The surface covered by the binder was a stretch of beta strands and bordering loops on a YhcH/YjgK/YiaL family protein from Spirochaetota, where tyrosines and aliphatic side chains lay among charged ones. The binder, a 90-residue helical miniprotein, initially met it mainly through its first helix. All structures and binding outcomes here were computed, and none was measured.

Target sequence: MIATNVKRIGRYKGLSPLLDKAIDWILAGGWEALSEGKHEIDGTSLYAIVQRYDSKPIEKCRFETHRNYIDIQMIVSGTEIMEAAEAGSLAVSEPYKPDVEFYSSPAAGGCCSFVCSKGDALVFFPEDAHRPCVAKDGKPEPIHKIVLKVEAV

Starting binder: QALDDLDFSLEELLTFQQVAKRKGANREQYDYAKQRREEVRAARRGQGRSSSSRDRRQLAEMDELLEEILEEAEEMMRQQQQQRRRRRGQ

In silico complex, binder last:
């Protein structure tokens, strides 16, 4: 996984052509004005989902992976906790359904926690189990997020 | 409240749709989408007294999206079956 900022994500170009295209789209800016919902950038291979929701108590959030897409989760406004662990370290808790697999929570100290606020961007590859949307300090608040889906080749 | 009881999100449904468009759909994926739509419809029937207008709109969007997913998946499976028969000399 990569934990970075929308202003500095250009450092991570060179991993794949499609990820580079996603990074260039982020660096071009203007995405704060996009309406809620899906926005295609390159057909089914690269698209953005603009979301507005309230963060949730941790017990209502689950660790998940995606097999067909890399997630780039960018916070436009609000603050939430996103947690990460390698999927191989966790037990599958539900059967896979495209494009999500859910996992049991790790033992204490078995994951990394990130306080994510405006401009923070986290990249989750298929092996990166992540638990986003967690309310900071148990206090739900409004979140404006963009999730880029980048086809994993 | 009824929205919060679902085991899936609008994001998951949108990504499911994109995977089906790119890789094709099978009977298992169709049956999962059908089950999800039944759950959304049940949630919509139960929400009318205490749910927000945002939740009602989101559940309606999910129902409409699942209808679209099911129609697309049925067409793709029909087309894939016909193509397989032609390639195998049926």
């Amino acid at each position: 996984m990569i934990a970075t900022n929308v202003k500095r994500i250009g450092r991570y170009k060179g991993l794949s052509p499609l990820l580079d295209k996603a990074i260039d789209w982020i660096l071009a800016g203007g995405w704060e004005a996009l309406s809620e919902g899906k926005h295609e950038i390159d057909g089914t291979s690269l698209y953005a989902i603009v979301q507005r929701y309230d963060s949730k108590p941790i017990e209502k959030c689950r660790f998940e992976t995606h097999r067909n897409y890399i997630d780039i989760q960018m916070i436009v406004s609000g603050t939430e906790i996103m947690e990460a662990a390698e999927a191989g370290s966790l037990a599958v808790s539900e059967p896979y359904k495209p494009d999500v697999e859910f996992y049991s929570s790790p033992a204490a100290g078995g994951c990394c926690s990130f306080v994510c606020s405006k401009g923070d961007a986290l990249v989750f590859f298929p092996e990166d189990a992540h638990r986003p949307c967690v309310a900071k300090d148990g206090k739900p608040e409004p979140i404006h997020k963009i999730v880029l889906k980048v086809e994993a080749v | 409240q009824a929205l919060d009881d679902l085991d899936f999100s609008l994001e998951e449904l949108l990504t499911f749709q994109q995977v089906a468009k790119r890789k094709g759909a099978n009977r298992e994926q169709y049956d999962y989408a059908k089950q999800r739509r039944e759950e959304v419809r049940a949630a919509r029937r139960g929400q009318g007294r205490s749910s927000s207008s945002r939740d009602r709109r989101q559940l309606a969007e999910m129902d409409e999206l699942l209808e679209e997913i099911l129609e697309e998946a049925e067409e793709m499976m029909r087309q894939q079956q016909q193509q397989r028969r032609r390639r195998r000399g049926q």

Each step made one or more replacements in the working design, the best binder up to that point, and was compared with it.

## Step 1: Position 22

The Arg22Ile variant was predicted to perform worse than the working design. In the first helix, Arg22 had formed a salt bridge with the target's Glu151 and hydrogen bonds to its Thr44 and Ser45. Isoleucine offered neither charge nor side-chain donors, a likely reason that the variant could not be placed reliably on the target. Arg22 stayed.

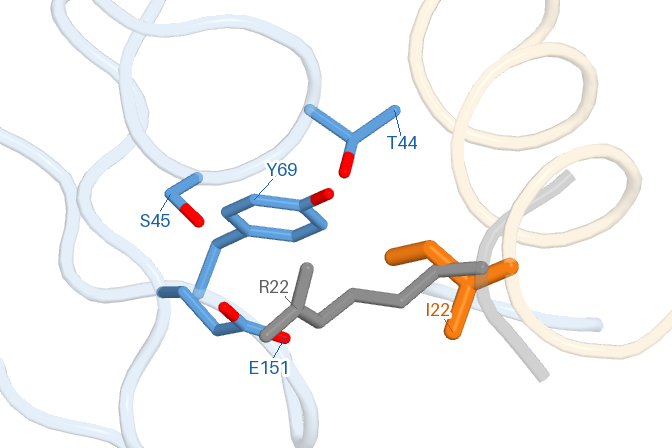
Arg22Ile near target Thr44, Ser45 and Glu151, with the old side chain gray, the new one orange and target residues blue. Dashes in these pictures mark polar contacts in a single prediction; the discussion ignores those that don't recur across predictions.

## Step 2: Position 11

Predicted binding deteriorated after Glu11Arg. The binder's Glu11, also in the first helix, had lain against the target's Ile49, hydrogen-bonded to Gln51 and paired with Lys149, though it sat close to the like-charged Asp71. With arginine the binding geometry became uncertain. Facing Lys149 with another positive charge probably cost more than any attraction to Asp71 could repay, and the glutamate was retained.

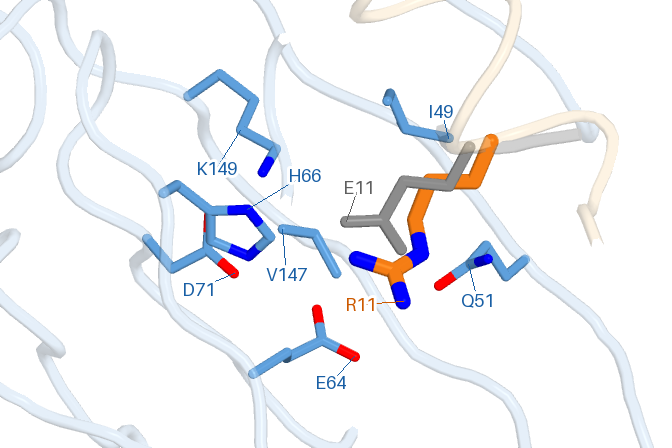
Glu11Arg with target Ile49, Gln51, Asp71 and Lys149.

## Step 3: Positions 14, 22 and 36

Following Leu14Met + Arg22Gln + Arg36Gln, the binder was expected to bind about as tightly as before. Met14 rested on the target's Lys38 and Ile49, as leucine had. Gln22 gave up the salt bridge but hydrogen-bonded to target Thr44 and Glu151. In the second helix, Gln36 removed a positive charge from beside the target's Lys97, while the binder's Arg54 gained a salt bridge to the target's Asp54. Gains and losses may have cancelled, and the set was not adopted.

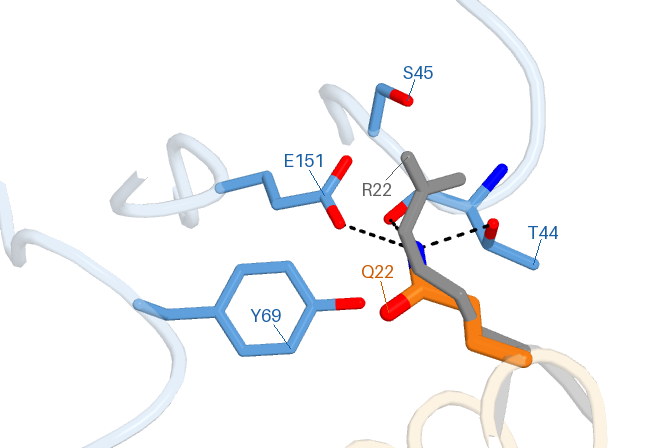
Arg22Gln with target Thr44, Ser45 and Glu151.

## Step 4: Positions 15, 19 and 22

With Thr15Ser + Val19Ala + Arg22Pro, the modelled hold on the target loosened greatly, and no dependable arrangement of the complex emerged. Thr15 had hydrogen-bonded to the target's Tyr47 and touched Tyr69 and Asp99, while Val19 had nestled against Asn68, Pro98 and Asp99. Smaller side chains would fill less of this space, and proline would both remove the Arg22 salt bridge and strain the helix. The loss could not be assigned to any one replacement, and all were dropped.

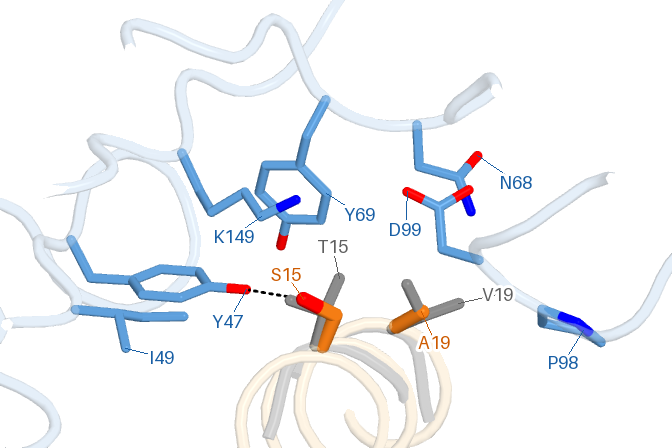
Thr15Ser and Val19Ala with target Tyr47, Asn68, Tyr69, Pro98 and Asp99.

## Step 5: Positions 12, 14 and 15

The Glu12Ala + Leu14Phe + Thr15Ala variant fared far worse in the prediction and was discarded. Its position on the target was unresolved. Ala12 would have relieved a repulsion with the target's Glu64 but offered less surface to Val100, Ala15 could not hydrogen-bond to Tyr47, and Phe14 brought a rigid ring to the site beside Lys38 and Ile49. Which of these mattered most remained open.

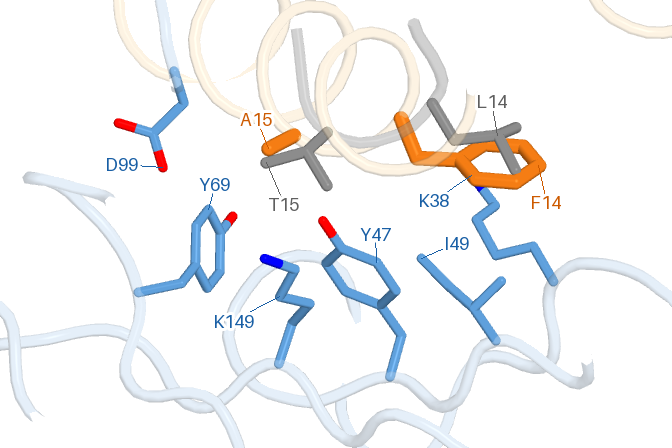
Thr15Ala and Leu14Phe with target Lys38, Tyr47, Ile49 and Tyr69.

## Step 6: Position 16

Computed binding declined after Phe16Val. The binder's Phe16 had leaned on Pro98 in a target loop, a favorable kind of pairing between an aromatic ring and proline. Valine was probably too short to replace it, and is also less suited to a helix. The variant found no convincing docked position, so Phe16 remained.

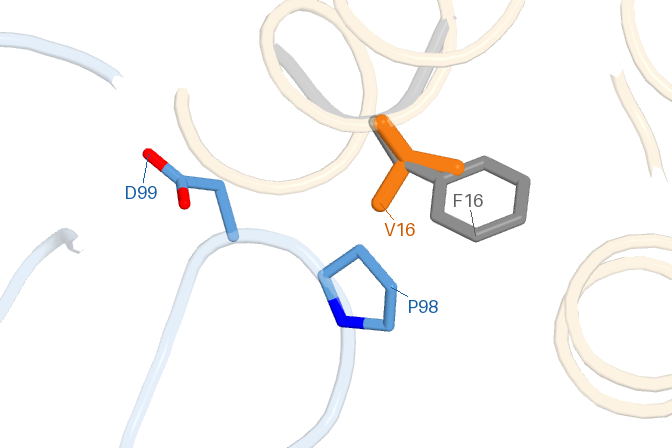
Phe16Val with target Pro98 and Asp99.

## Step 7: Position 29

Following Gln29Met, the binder was predicted to bind more tightly. Neither side chain at this second-helix position made a consistent contact with the target in this comparison, so the contacts did not explain the gain. Met29 entered the working design.

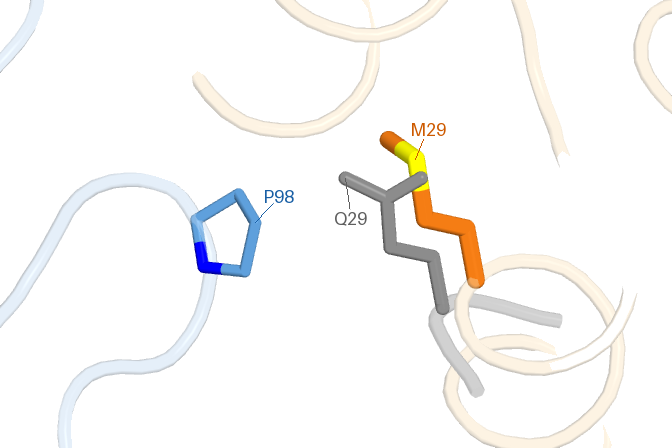
Gln29Met with target Pro98.

## Step 8: Position 14

With Leu14Tyr, the predicted grip on the target weakened. Tyrosine kept leucine's contacts with the target's Lys38 and Ile49 and extended to Gly37. The binder's Gln17 and Gln18 also gained hydrogen bonds, to target Lys38 and Glu40 respectively. These added contacts gave no account of the decline, and the replacement was not taken forward.

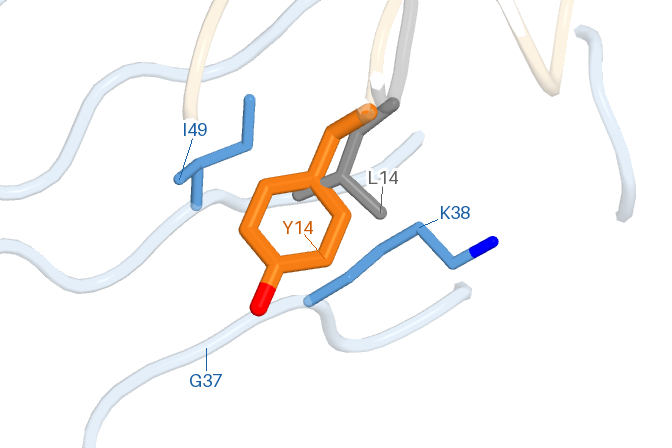
Leu14Tyr with target Gly37, Lys38 and Ile49.

## Step 9: Positions 16, 22 and 54

The Phe16Tyr + Arg22Met + Arg54Leu variant was computed to perform far worse than the working design, with no trustworthy placement on the target. Met22 could not maintain the salt bridge to the target's Glu151, and Tyr16 added a hydroxyl to the ring that had met Pro98. Arg54, in the binder's third helix, had only grazed the target's Arg52. Losing polar character at position 22 was a plausible contributor, as in step 1, but was not isolated here. None of the three was kept.

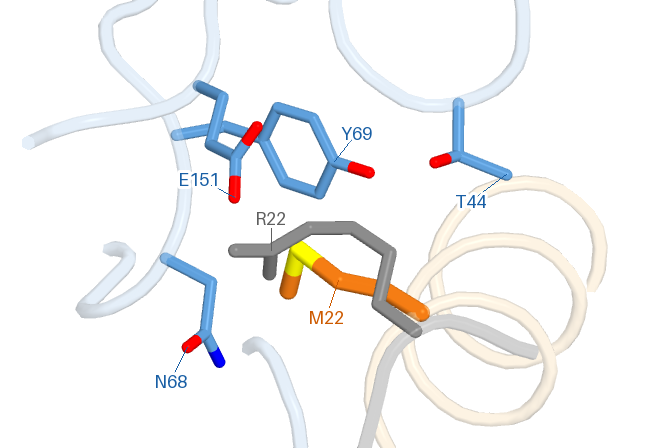
Arg22Met with target Thr44, Asn68 and Glu151.

## Step 10: Position 18

Modelled binding deteriorated sharply after Gln18Asp. The binder's Gln18 had lain across the target's Thr44 and Tyr47, whereas the aspartate variant had no well-defined bound position. A shorter, charged side chain would cover these residues poorly and might be repelled by the target's nearby Glu40. The working design was unchanged.

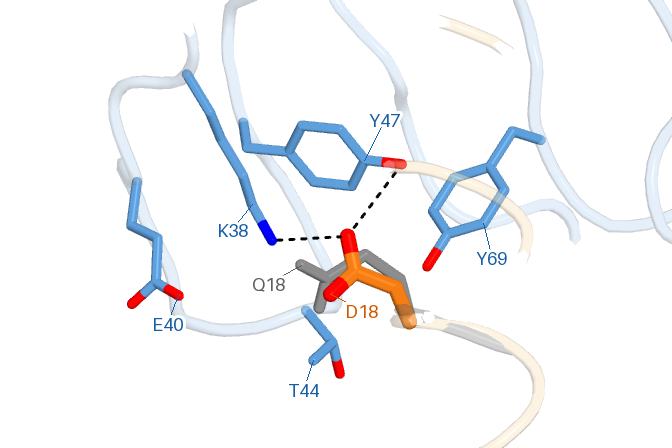
Gln18Asp with target Glu40, Thr44, Tyr47 and Tyr69.

## Step 11: Position 12

Following Glu12His, tighter binding was expected. Glu12 had touched the target's Val100 but placed its negative charge near Glu64. Histidine hydrogen-bonded to Glu64 instead, kept the Val100 contact and reached Phe102. Its ring seemed to suit a site that was acidic on one side and hydrophobic on the other, and His12 was carried forward.

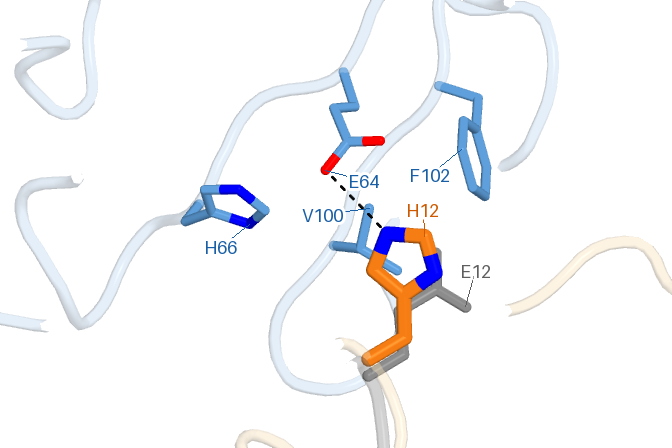
Glu12His with target Glu64, Val100 and Phe102.

## Step 12: Position 12

With His12Met, the computed hold slackened greatly. Methionine still lay against the target's Val100 and Phe102, but the hydrogen bond to Glu64 was gone. The binder's Glu11 also no longer sat near Glu64, yet that relief did not rescue the variant. This suggested that histidine's polar ring supplied something that hydrophobic contact alone could not, and His12 stayed.

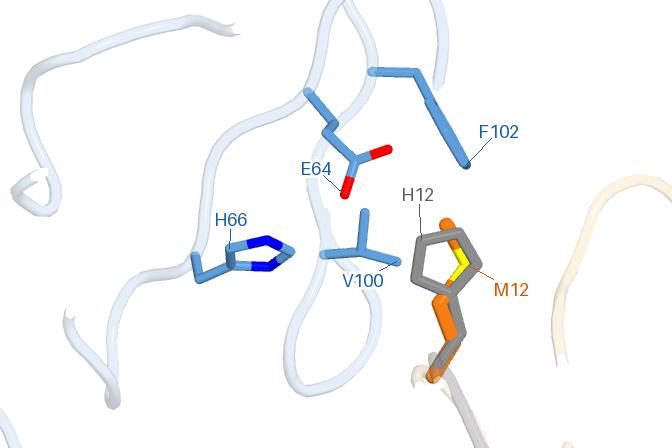
His12Met with target Glu64, Val100 and Phe102.

## Step 13: Position 19

The Val19Leu variant was predicted to perform on par with the working design. Leucine kept contact with the target's Asn68 and Pro98 but not Asp99. Elsewhere, the binder's Asp4 gained a salt bridge to target Lys60, and its Gln17 and Gln18 hydrogen-bonded to target Lys38. The site appeared to accept the larger side chain without net benefit, so Val19 was retained.

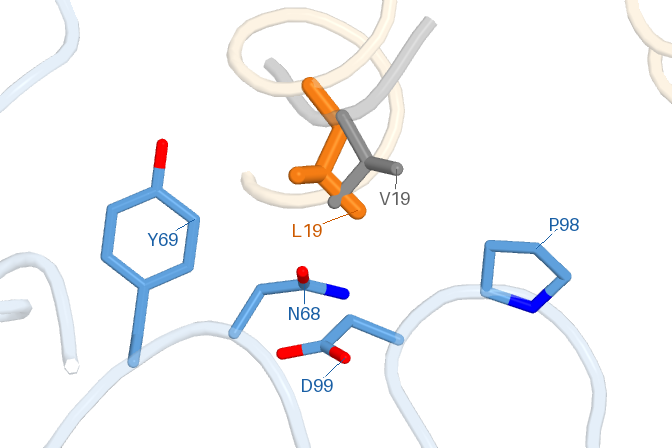
Val19Leu with target Asn68, Pro98 and Asp99.

## Step 14: Positions 15, 18 and 58

Predicted binding improved after Thr15Asp + Gln18Met + Gln58His. Asp15 preserved the hydrogen bond to the target's Tyr47 and traded contacts with Tyr69 and Asp99 for a salt bridge to Lys149. Met18 covered target Thr44, Tyr47 and Tyr69, as glutamine had, and spread to Lys38 and Glu40. In the third helix, where Gln58 had made no lasting contact, His58 hydrogen-bonded to the target's Glu36, and the neighboring Arg57 formed a salt bridge with the same residue. Any of these could have helped, and all three replacements joined the working design together.

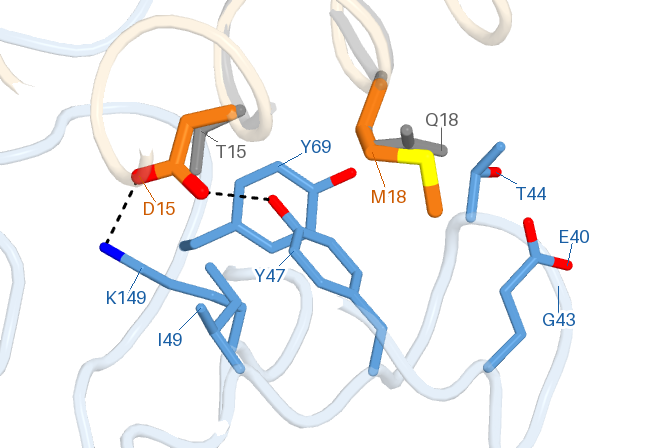
Gln18Met and Thr15Asp with target Glu40, Thr44, Tyr47, Tyr69 and Lys149.

## Step 15: Position 32

Following Tyr32Asp, the binder was expected to bind about as tightly as the working design. Both side chains at this second-helix position touched the target's Lys97, and aspartate formed no salt bridge despite its complementary charge. The binder's Arg54 lost its contact with target Tyr53. The aromatic ring seemed dispensable, but with nothing gained, Tyr32 remained.

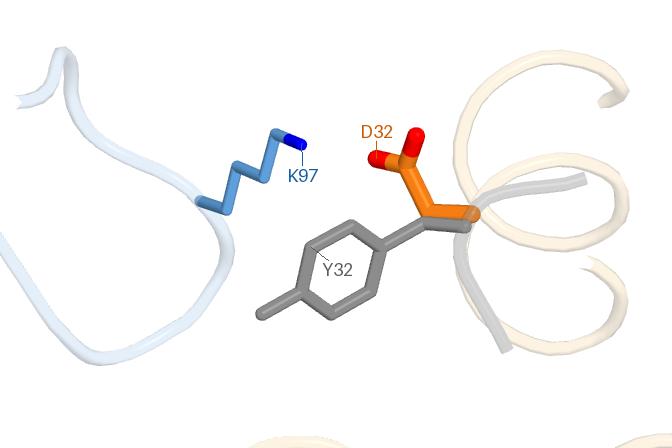
Tyr32Asp with target Lys97.

## Step 16: Position 14

With Leu14Tyr, the modelled hold on the target tightened, and Tyr14 was adopted. As in step 8, the ring added the target's Gly37 to the Lys38 and Ile49 contacts, and the binder's Gln17 gained a hydrogen bond to Lys38. The opposite outcome may have reflected the changed surroundings, notably Asp15 next door and Met18 a helical turn away, which also touched Lys38. The similar contacts in the two steps left that explanation tentative.

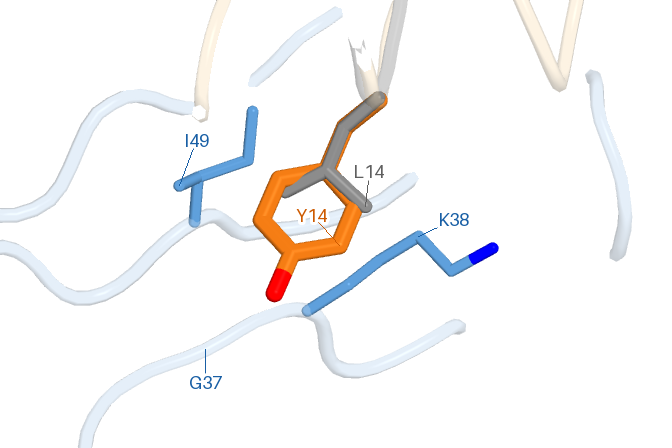
Leu14Tyr with target Gly37, Lys38 and Ile49.

## Step 17: Position 69

The Ile69Met variant was predicted to perform worse than the working design and was set aside. Neither residue at this third-helix position steadily touched the target. Elsewhere, the binder's Val19 gained contact with target Tyr69, but Lys23 lost its hydrogen bond to Asn68 and Tyr32 left Lys97. The binder's Arg36 and Glu61 also approached like charges on the target, Lys97 and Glu36 respectively. Altered packing among the binder's helices may have shifted the interface indirectly.

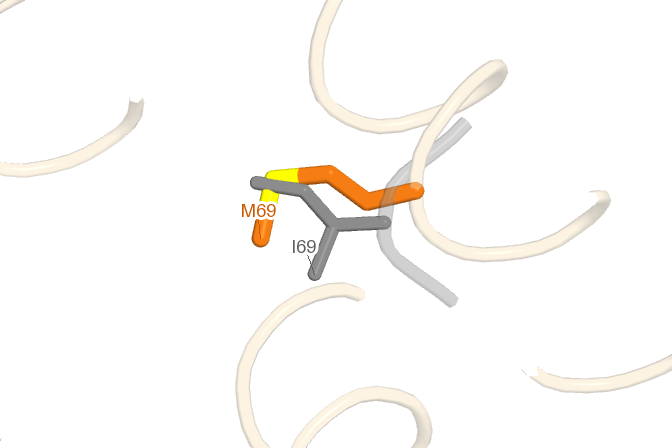
Ile69Met on the binder, with no target residue near enough to be shown.

## The final design

The best design came from step 16 and carried Glu12His + Leu14Tyr + Thr15Asp + Gln18Met + Gln29Met + Gln58His. It was predicted to bind far better than the starting binder, with a confidently modelled interface in which Met29 rested on the target's Pro98.

Final binder: QALDDLDFSLEHLYDFQMVAKRKGANREMYDYAKQRREEVRAARRGQGRSSSSRDRRHLAEMDELLEEILEEAEEMMRQQQQQRRRRRGQ

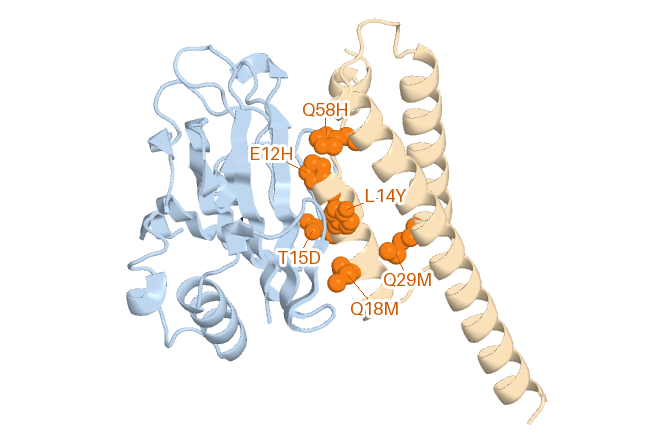
The whole final complex, with the target pale blue, the binder pale orange and side chains that differed from the start as orange spheres.

## What the predictions favored

The binder's first helix carried most of the interface. The predictions favored acidic side chains facing the target's Lys149, namely Glu11 and, as part of a combined change, Asp15. Position 12 did best with histidine, which served both target Glu64 and the Val100 and Phe102 patch. Position 22 suited a long hydrogen-bond donor toward Thr44 and Glu151, with arginine retained and glutamine tolerated in one combination.

Between these polar contacts, the favored binder had phenylalanine at 16 against the target's Pro98, a long uncharged side chain at 18 over Thr44 and Tyr47, and valine or leucine at 19. Tyrosine at 14 helped only in the later background. Outside the first helix, methionine was preferred at 29, while Arg57 and His58 engaged the target's Glu36, though their separate value was untested.

The predictions argued against a positive charge at 11, methionine at 12, valine at 16, aspartate at 18, nonpolar residues at 22, and combinations that shrank position 15 along with other contact residues. They also disfavored methionine for the binder's Ile69, even though that position lay away from the target.